An aspartate set in a helix, its charge flanked by a nonpolar proline and valine, was the most distinctive residue of this site on bacterial molybdopterin-guanine dinucleotide biosynthesis protein A. The binder was a 75-residue minibinder, edited in rounds, each made on the best design so far, called the template. Every structure and every verdict on binding here came from computation, and none from experiment.

Target sequence: MLQDITFVEPLNNYQLHLRFEDNLEGIIDLQKQIEFSGVFEPLKNPDYFAQVKVNPELGTIQWPNGADLDPDVLYAALEI

Starting binder: SLEELLKNRVKRLYRAYTGSKEPDIYILSMEEDEIDGEKIMIIEAEDEDGNEYRFIIYVNPPFGHIHPKDKIIKQ

The two are predicted to dock like this:
């Protein structure tokens, strides 16, 4: 079953504060989740990293170049 | 798994395309192919009404993301 991300706040050190539609909420260290390469290479720039936003149609978070992250993987990472 | 990630992408693209909040879509086939040197997955799927769709999803390692060129085409 799909769980949409409804809130994202970029934090220092490439961390993201996320909330899902079922109210699961937490902080993800994105450096531990993905490699900043390819479409994610711009994330190395903190000002670019901070431009993340929720795409409510897809239920994902995305950056200006259209790259997004799979909510299912992020959800699993917040569950222990 | 890559298959589970692809299934969920299909559902998200379908939901965005149709406006449906219940993305009941069933995968019929998956086939690897290539467009301009980029690896893609061609996915055929059917919804509960019998409508058929083709998804073209760019497969980039390692984590899933929705590529700006990903498409859903109603057959």
């Amino acid at each position: 079953m799909l769980q949409d991300i409804t809130f994202v706040e970029p934090l220092n050190n490439y961390q993201l504060h996320l909330r899902f539609e079922d109210n699961l909420e937490g902080i993800i260290d994105l450096q531990k989740q993905i490699e900043f390469s390819g479409v994610f290479e711009p994330l190395k720039n903190p000002d670019y990293f901070a431009q993340v936003k929720v795409n409510p149609e897809l239920g994902t978070i995305q950056w200006p170049n259209g790259a997004d992250l799979d909510p299912d993987v992020l959800y699993a990472a917040l569950e222990i | 798994s890559l298959e589970e990630l692809l299934k969920n992408r299909v559902k998200r693209l379908y939901r965005a395309y149709t406006g449906s909040k219940e993305p009941d879509i069933y995968i019929l086939s998956m086939e690897e192919d290539e467009i301009d040197g980029e690896k893609i997955m061609i996915i055929e799927a059917e919804d509960e009404d019998g409508n058929e769709y083709r998804f073209i999803i760019y497969v980039n390692p390692p984590f899933g993301h929705i590529h700006p060129k990903d498409k859903i085409i109603k057959q």

The binder's first helix faced that aspartate, Asp72, along with the target's Leu2, Asp4 and Leu58. A binder loop, from Phe63 to Pro68, ran past the target's Asp68 and Asp70 and over a nonpolar patch formed by Ile34, Val39 and Phe40.

Round 1 made K11E/R12L in the helix. Binder Lys11 had rested on target Leu2. Binder Arg12 had lain against the target's Leu2, Leu58 and Pro71, hydrogen-bonded to the backbone of Gln3 and Leu58, and formed salt bridges with Asp4 and Asp72. The variant ranked far worse and could not be placed reliably on the target. Leucine cannot make arginine's polar bonds, and glutamate brought negative charge toward an acidic surface, so either replacement could have hurt.

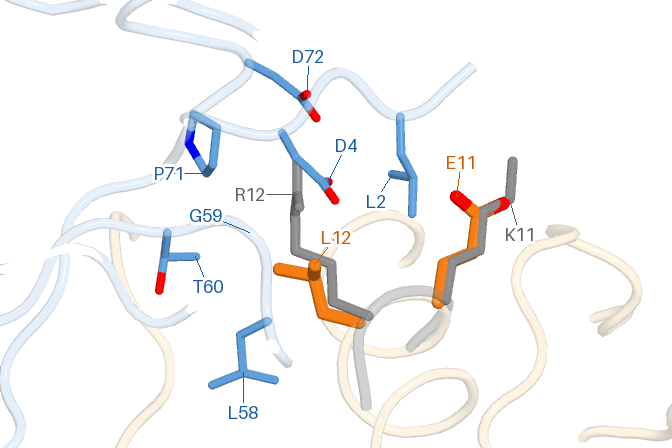
K11E/R12L laid onto the earlier pose, with old side chains gray, new ones orange and target residues, including Leu2, Asp4 and Asp72, blue. In every panel, a dashed line is a polar contact in that particular model; the text counts only contacts that most of the models share.

Round 2 tried A16L/F63Y. Binder Ala16 had only grazed target Glu57 and Leu58, while binder Phe63 had leaned on target Gln33, Ile34 and Val73. The ranking hardly moved, and the template stayed. In a shifted pose, Leu16 settled against Glu57 and Leu58, and Tyr63 merely brushed target Phe40. Binder His65 gained hydrogen bonding to target Asp68, but binder Asn8 lost its bond to Asp72, so gains and losses may have cancelled.

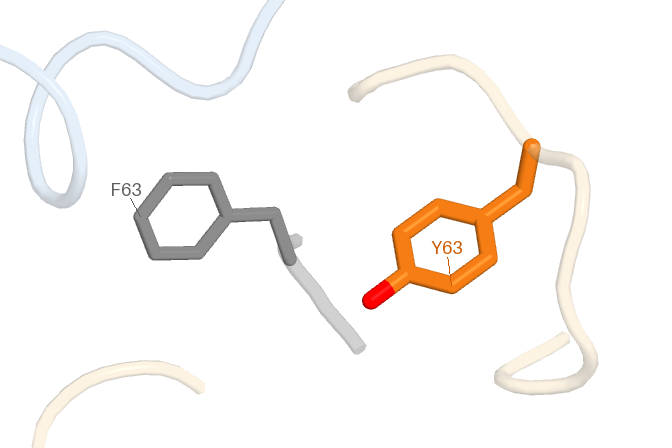
F63Y, with the old binder laid onto the new pose and no target residue near enough to be drawn.

Round 3, R12E/P68N, replaced the arginine that bridged target Asp4 and Asp72, and a loop proline that touched target Gly66. It ranked far worse. No dependable pose emerged. A glutamate between those aspartates would probably be repelled, though its effect could not be separated from the loss of the proline.

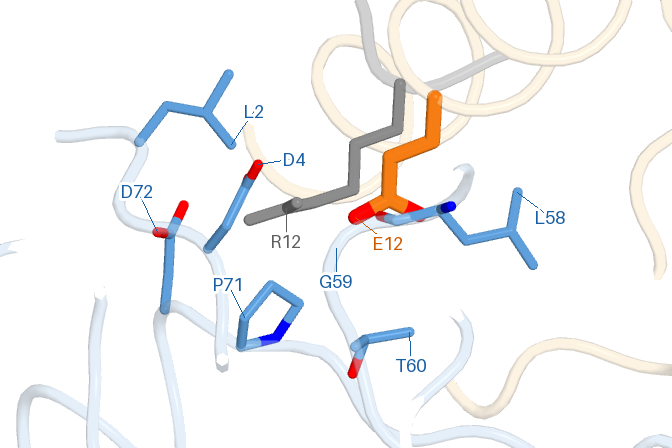
R12E among target residues including Asp4, Leu58, Pro71 and Asp72.

In round 4, R12Q alone exchanged the same salt-bridging arginine for a neutral, polar side chain. This also ranked far worse, with no trustworthy model of the complex. Here the loss belonged to position 12 alone. Glutamine can donate hydrogen bonds but is shorter and uncharged, which suggested that the pocket needed arginine's reach, its charge, or both.

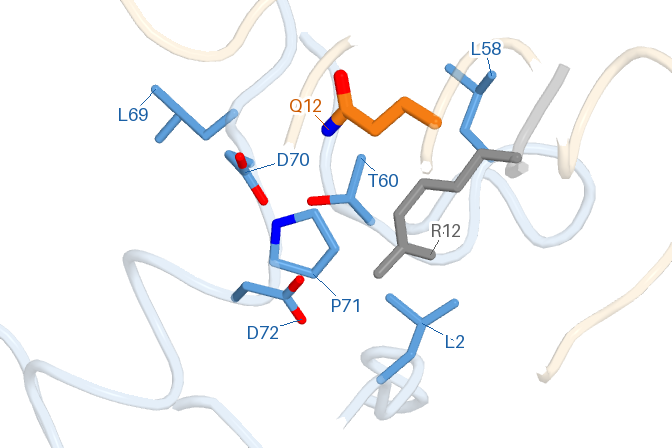
R12Q beside target residues including Leu2, Leu58, Pro71 and Asp72.

Round 5 tested H65Y in the binder loop, where histidine had sat against target Val39 and Phe40. The variant ranked level with the template and was not kept. Tyr65 held those contacts and added target Ala67, while binder Leu5 lost touch with target Asp70. Either ring apparently covered this nonpolar patch about equally well.

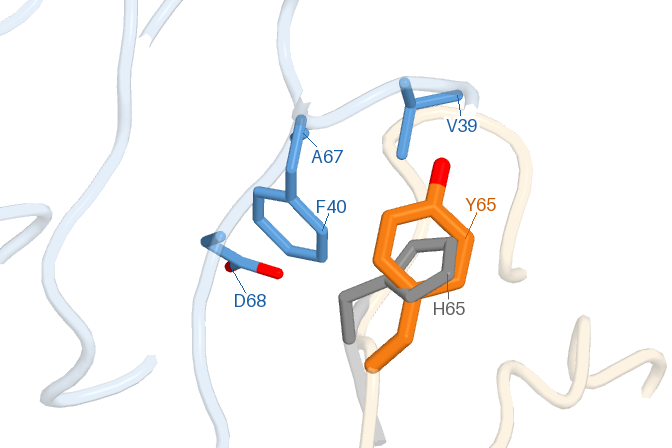
H65Y with target Val39, Phe40, Ala67 and Asp68.

Round 6 combined N8T/R12D. Binder Asn8 had touched target Leu2 and hydrogen-bonded to Asp72, partners it shared with Arg12. The pair ranked far worse, and the binder found no convincing position. Aspartate probably set like charges against each other, and threonine may have failed to replace the asparagine's hydrogen bond.

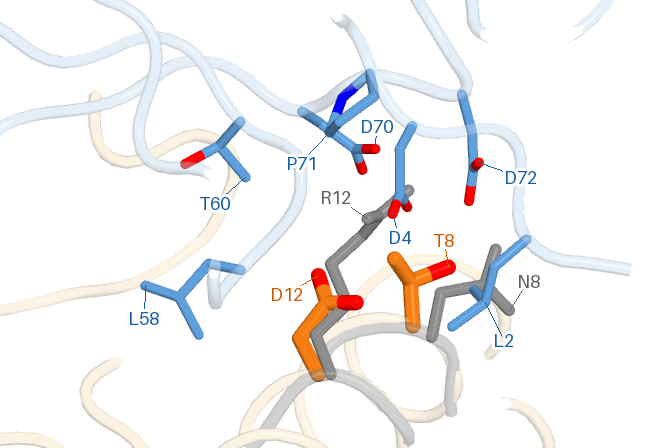
N8T/R12D laid onto the earlier pose, near target Leu2, Asp4, Asp70 and Asp72.

Round 7 introduced I66G, removing a binder loop side chain that had lain against target Asp68. The design ranked better and became the template. Gly66 made a backbone-to-backbone hydrogen bond with Asp68, which lies in a strand. Binder Ala16 closed onto target Leu58 and binder Pro61 onto target Val39 and Phe40, although Leu5 left target Asp70. Removing a bulky, branched side chain probably let the main chains approach, a reminder that a side chain in contact can still be in the way.

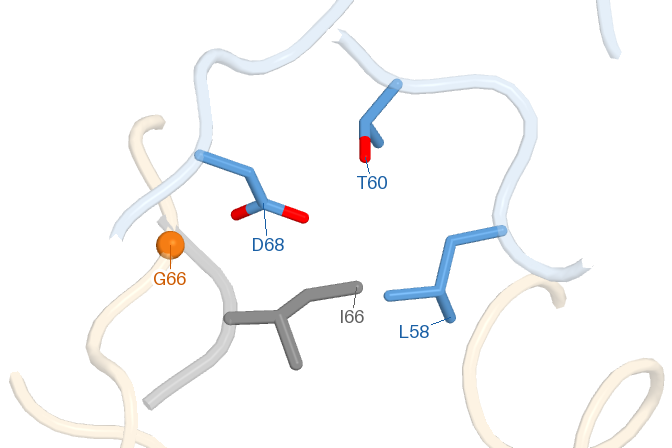
I66G with target Leu58, Thr60 and Asp68.

Round 8 applied R12V/A16K to this new template. Binder Arg12 still bridged target Asp4 and Asp72, and Ala16 now rested on target Glu57 and Leu58. The result ranked far worse and gave no reliable pose. Short, nonpolar valine could supply none of the arginine's polar bonds, a likely sufficient cause, so the lysine's part remained unknown.

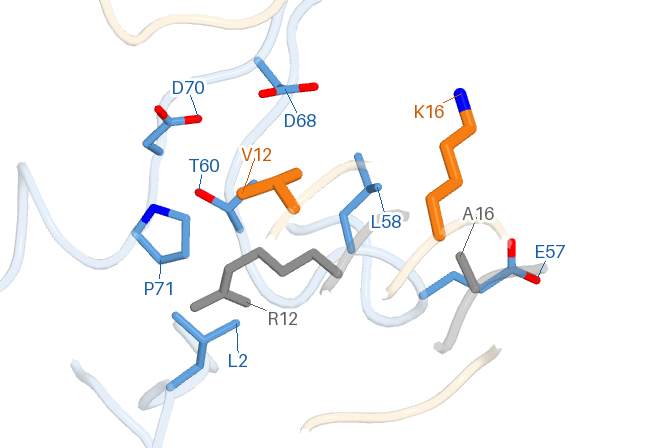
R12V/A16K with target residues including Leu2, Glu57, Leu58 and Pro71.

In round 9, G64N/G66Y gave side chains to both glycines in this stretch of the binder loop. In the template, Gly64 only skimmed target Asp70 and Val73, and Gly66 held its backbone bond to Asp68. The variant ranked worse. Asn64 bonded to the backbone of target Gln33 and Asp70, and Tyr66 lay against target Leu58, Asp68 and Asp70 with its backbone still bonded to Asp68. However, the salt bridge from binder Arg9 to Asp68 disappeared, as did the bond from binder Asn8 to Asp72. The added bulk may have bought loop contacts at the helix's expense.

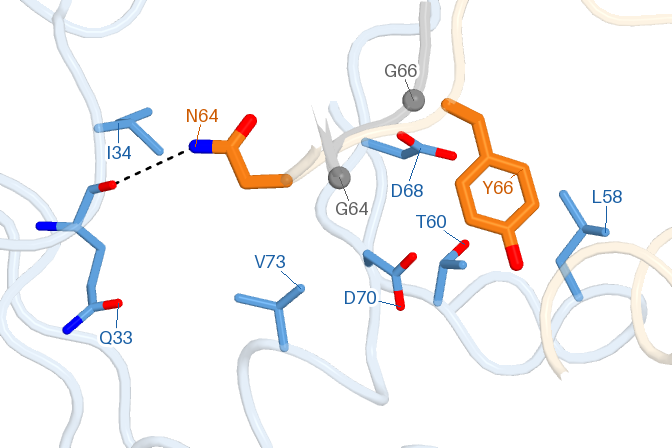
G64N/G66Y with target residues including Gln33, Leu58, Asp68 and Asp70.

Round 10 made L13A/G64A. Both binder residues had been marginal contacts, helix Leu13 with target Leu58 and loop Gly64 with target Asp70 and Val73. The design ranked far worse. Ala13 still scarcely reached Leu58, Ala64 met target Phe40, and binder Arg9 lost its salt bridge to Asp68. These modest changes did not readily explain so large a drop, and neither replacement was tested alone.

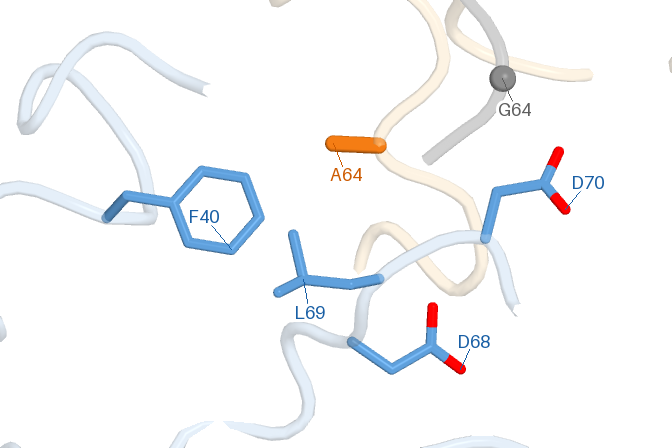
G64A, with the old binder laid onto the new pose, near target Phe40, Asp68, Leu69 and Asp70.

Round 11, R12T/A16E, changed the binder arginine held by target Asp4 and Asp72 and the alanine lying on target Glu57 and Leu58. It ranked far worse, and no credible complex was predicted. Threonine lacked the length and charge of arginine, and a glutamate beside Glu57 may have added repulsion.

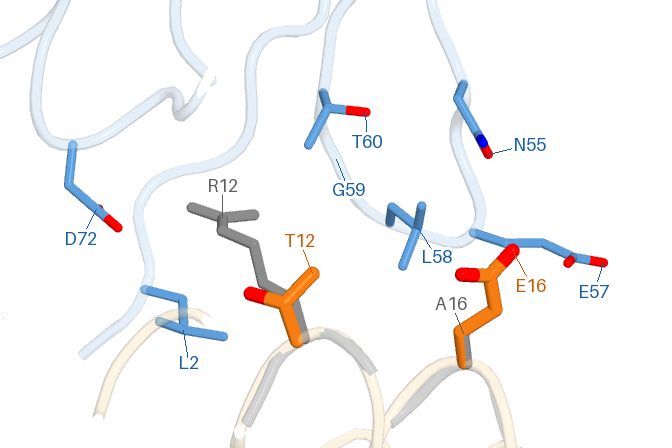
R12T/A16E laid onto the earlier pose, near target Leu2, Glu57, Leu58 and Asp72.

Round 12 made G64P/H65K in the loop. Binder Gly64 had been in faint contact with target Asp70 and Val73, and His65 in this template lay against target Ile34, Phe40 and Leu69. The pair ranked far better and was carried forward with I66G. Pro64 nestled against target Ile34 and Val73, with a backbone-to-backbone hydrogen bond to Asp70. Lys65 stretched along target Ile34, Glu35 and Phe40 and hydrogen-bonded to Ser37 and the backbone of Glu35. Binder Phe63 gained contact with Asp70, while Pro61 left the target's Val39 and Phe40.

Proline may have held the loop in a suitable shape, and lysine seemed to match a surface that was nonpolar along its length and polar at the end. Because the replacements came together, neither could take the credit alone.

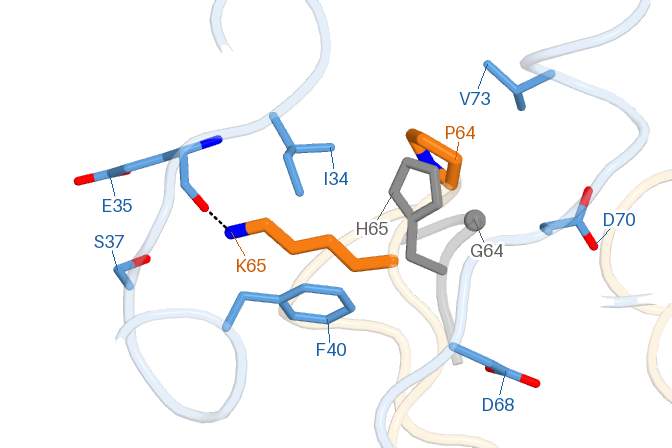
G64P/H65K with target residues including Ile34, Glu35, Ser37, Phe40 and Val73.

Round 13 tried A16K/F63V. Binder Ala16 had touched target Glu57 and Leu58, and Phe63 had touched target Asp70. Against the new template, this ranked far worse. Lys16 kept the alanine's neighbours without forming a salt bridge to Glu57, and Val63 made no lasting contact. Binder Arg9 and Pro61 gained contacts, but Leu5, Lys11 and Arg12 lost their packing against target Val73, Leu2 and Leu58, respectively. The helix may have been unseated, though which replacement was responsible stayed unclear.

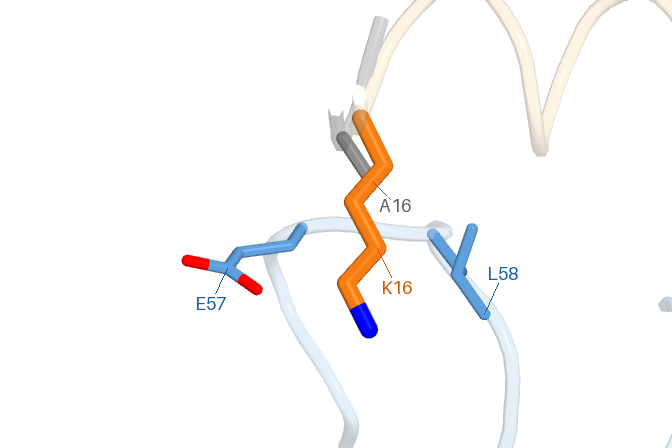
A16K with target Glu57 and Leu58.

Round 14 paired R15K/H67Y. Binder Arg15, in the helix, had formed a salt bridge with target Asp4 and a hydrogen bond to the backbone of Leu58, while loop His67 had rested on target Val39. A far worse ranking followed. Lys15 kept the salt bridge and Tyr67 kept Val39, but the backbone bond vanished, and binder Arg12 and Ala16 no longer packed against Leu58. Arginine's broad guanidinium group can span separate partners more readily than lysine's amine, so charge alone may have been insufficient, although the tyrosine could also have contributed.

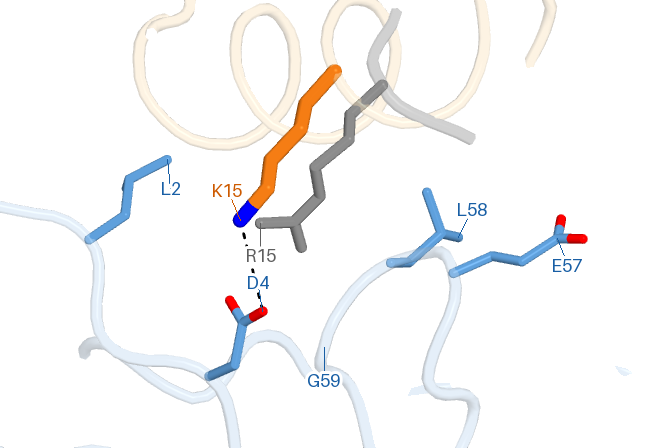
R15K with target residues including Asp4, Glu57 and Leu58.

Round 15 made K65R/G66A. Binder Lys65 had lain along target Ile34 and Phe40 and bonded to Glu35 and Ser37, and Gly66 had bonded to the backbone of target Asp68. The variant ranked far worse. Yet Arg65 reproduced the lysine's contacts, and Ala66 kept the backbone bond while also pressing against Asp68. The contacts did not explain the loss. Crowding or backbone strain at position 66 would fit the earlier results with isoleucine and tyrosine, but the arginine could not be cleared.

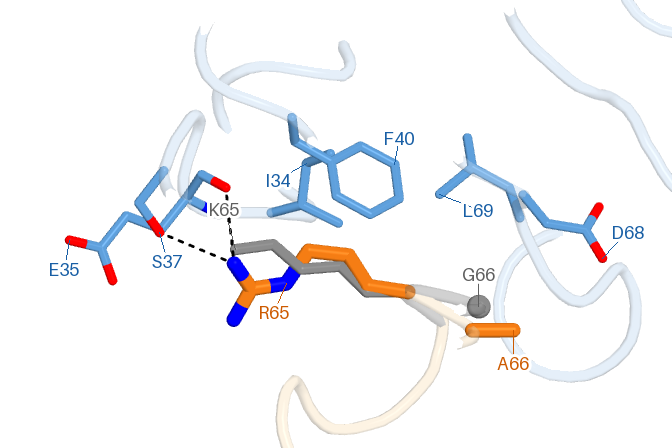
K65R/G66A with target residues including Glu35, Ser37, Phe40 and Asp68.

In round 16, R15D reversed the charge of the binder residue that engaged target Asp4 and the Leu58 backbone. This single replacement ranked far worse. Asp15 had no stable contact with the target, and binder Leu5, Arg12 and Phe63 each lost some packing. New salt bridges, from binder Arg9 to target Asp70 and from binder Lys21 to target Asp4, did not compensate. As with lysine, the link to the Leu58 backbone was missing, and here Asp4 probably repelled the new side chain as well.

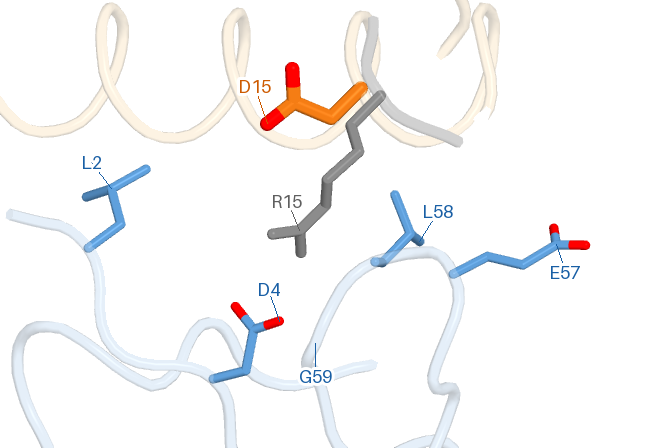
R15D with target residues including Leu2, Asp4, Glu57 and Leu58.

Round 17 tested P68V, at a binder proline that now lay against target Val39, Gly66 and Ala67. It ranked far worse than the template. Val68 retained only target Gly66. Further along the loop, binder Pro64 lost target Ile34 and its backbone bond to Asp70, and Phe63 also left Asp70. Such distant losses suggested that the proline's ring had been shaping the whole loop.

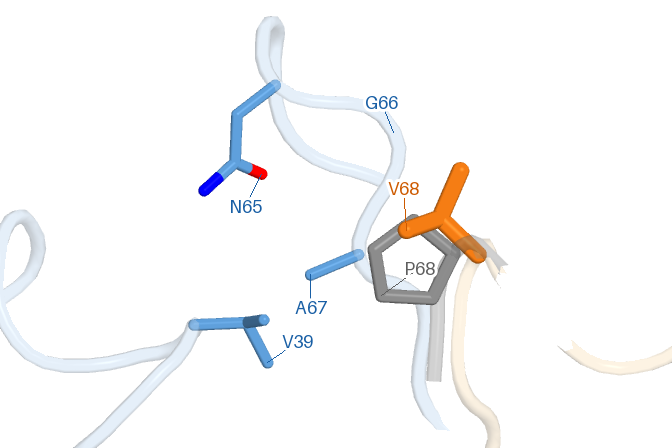
P68V with target Val39, Asn65, Gly66 and Ala67.

The best design overall was the template from round 12, carrying G64P/H65K/I66G. It ranked far better than the starting binder, and its interface was predicted with confidence.

Final binder: SLEELLKNRVKRLYRAYTGSKEPDIYILSMEEDEIDGEKIMIIEAEDEDGNEYRFIIYVNPPFPKGHPKDKIIKQ

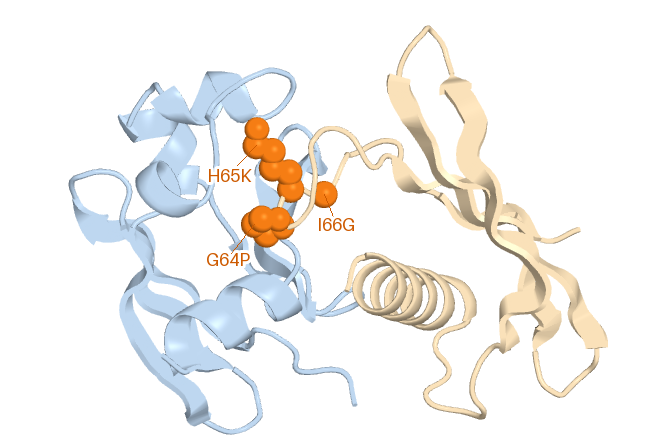
The whole final complex, with the target pale blue, the binder pale orange and the side chains that differ from the start as orange spheres.

On the binder's helix, the predictions favored arginines that could reach both the target's acids and its backbone. Arg12 joined target Asp4 and Asp72 while lying among Leu2, Leu58 and Pro71, and Arg15 linked Asp4 to the Leu58 backbone. Every variant lacking either arginine ranked far worse, including a single replacement at each position. Around them, the best design kept binder Asn8 bonded to target Asp72, Arg9 paired with target Asp68, and a small Ala16 against target Leu58, although leucine there was tolerated in one pair.

In the binder's loop, the predictions favored a close backbone fit along target Asp68 and Asp70. That meant glycine at 66, proline at 68, and the combination of Pro64 and Lys65, which covered target Ile34, Phe40 and Val73 and reached Glu35 and Ser37. They disfavored acidic or shortened side chains at binder positions 12 and 15, valine in place of Pro68 and, less certainly, any side chain at position 66, even one that added contacts.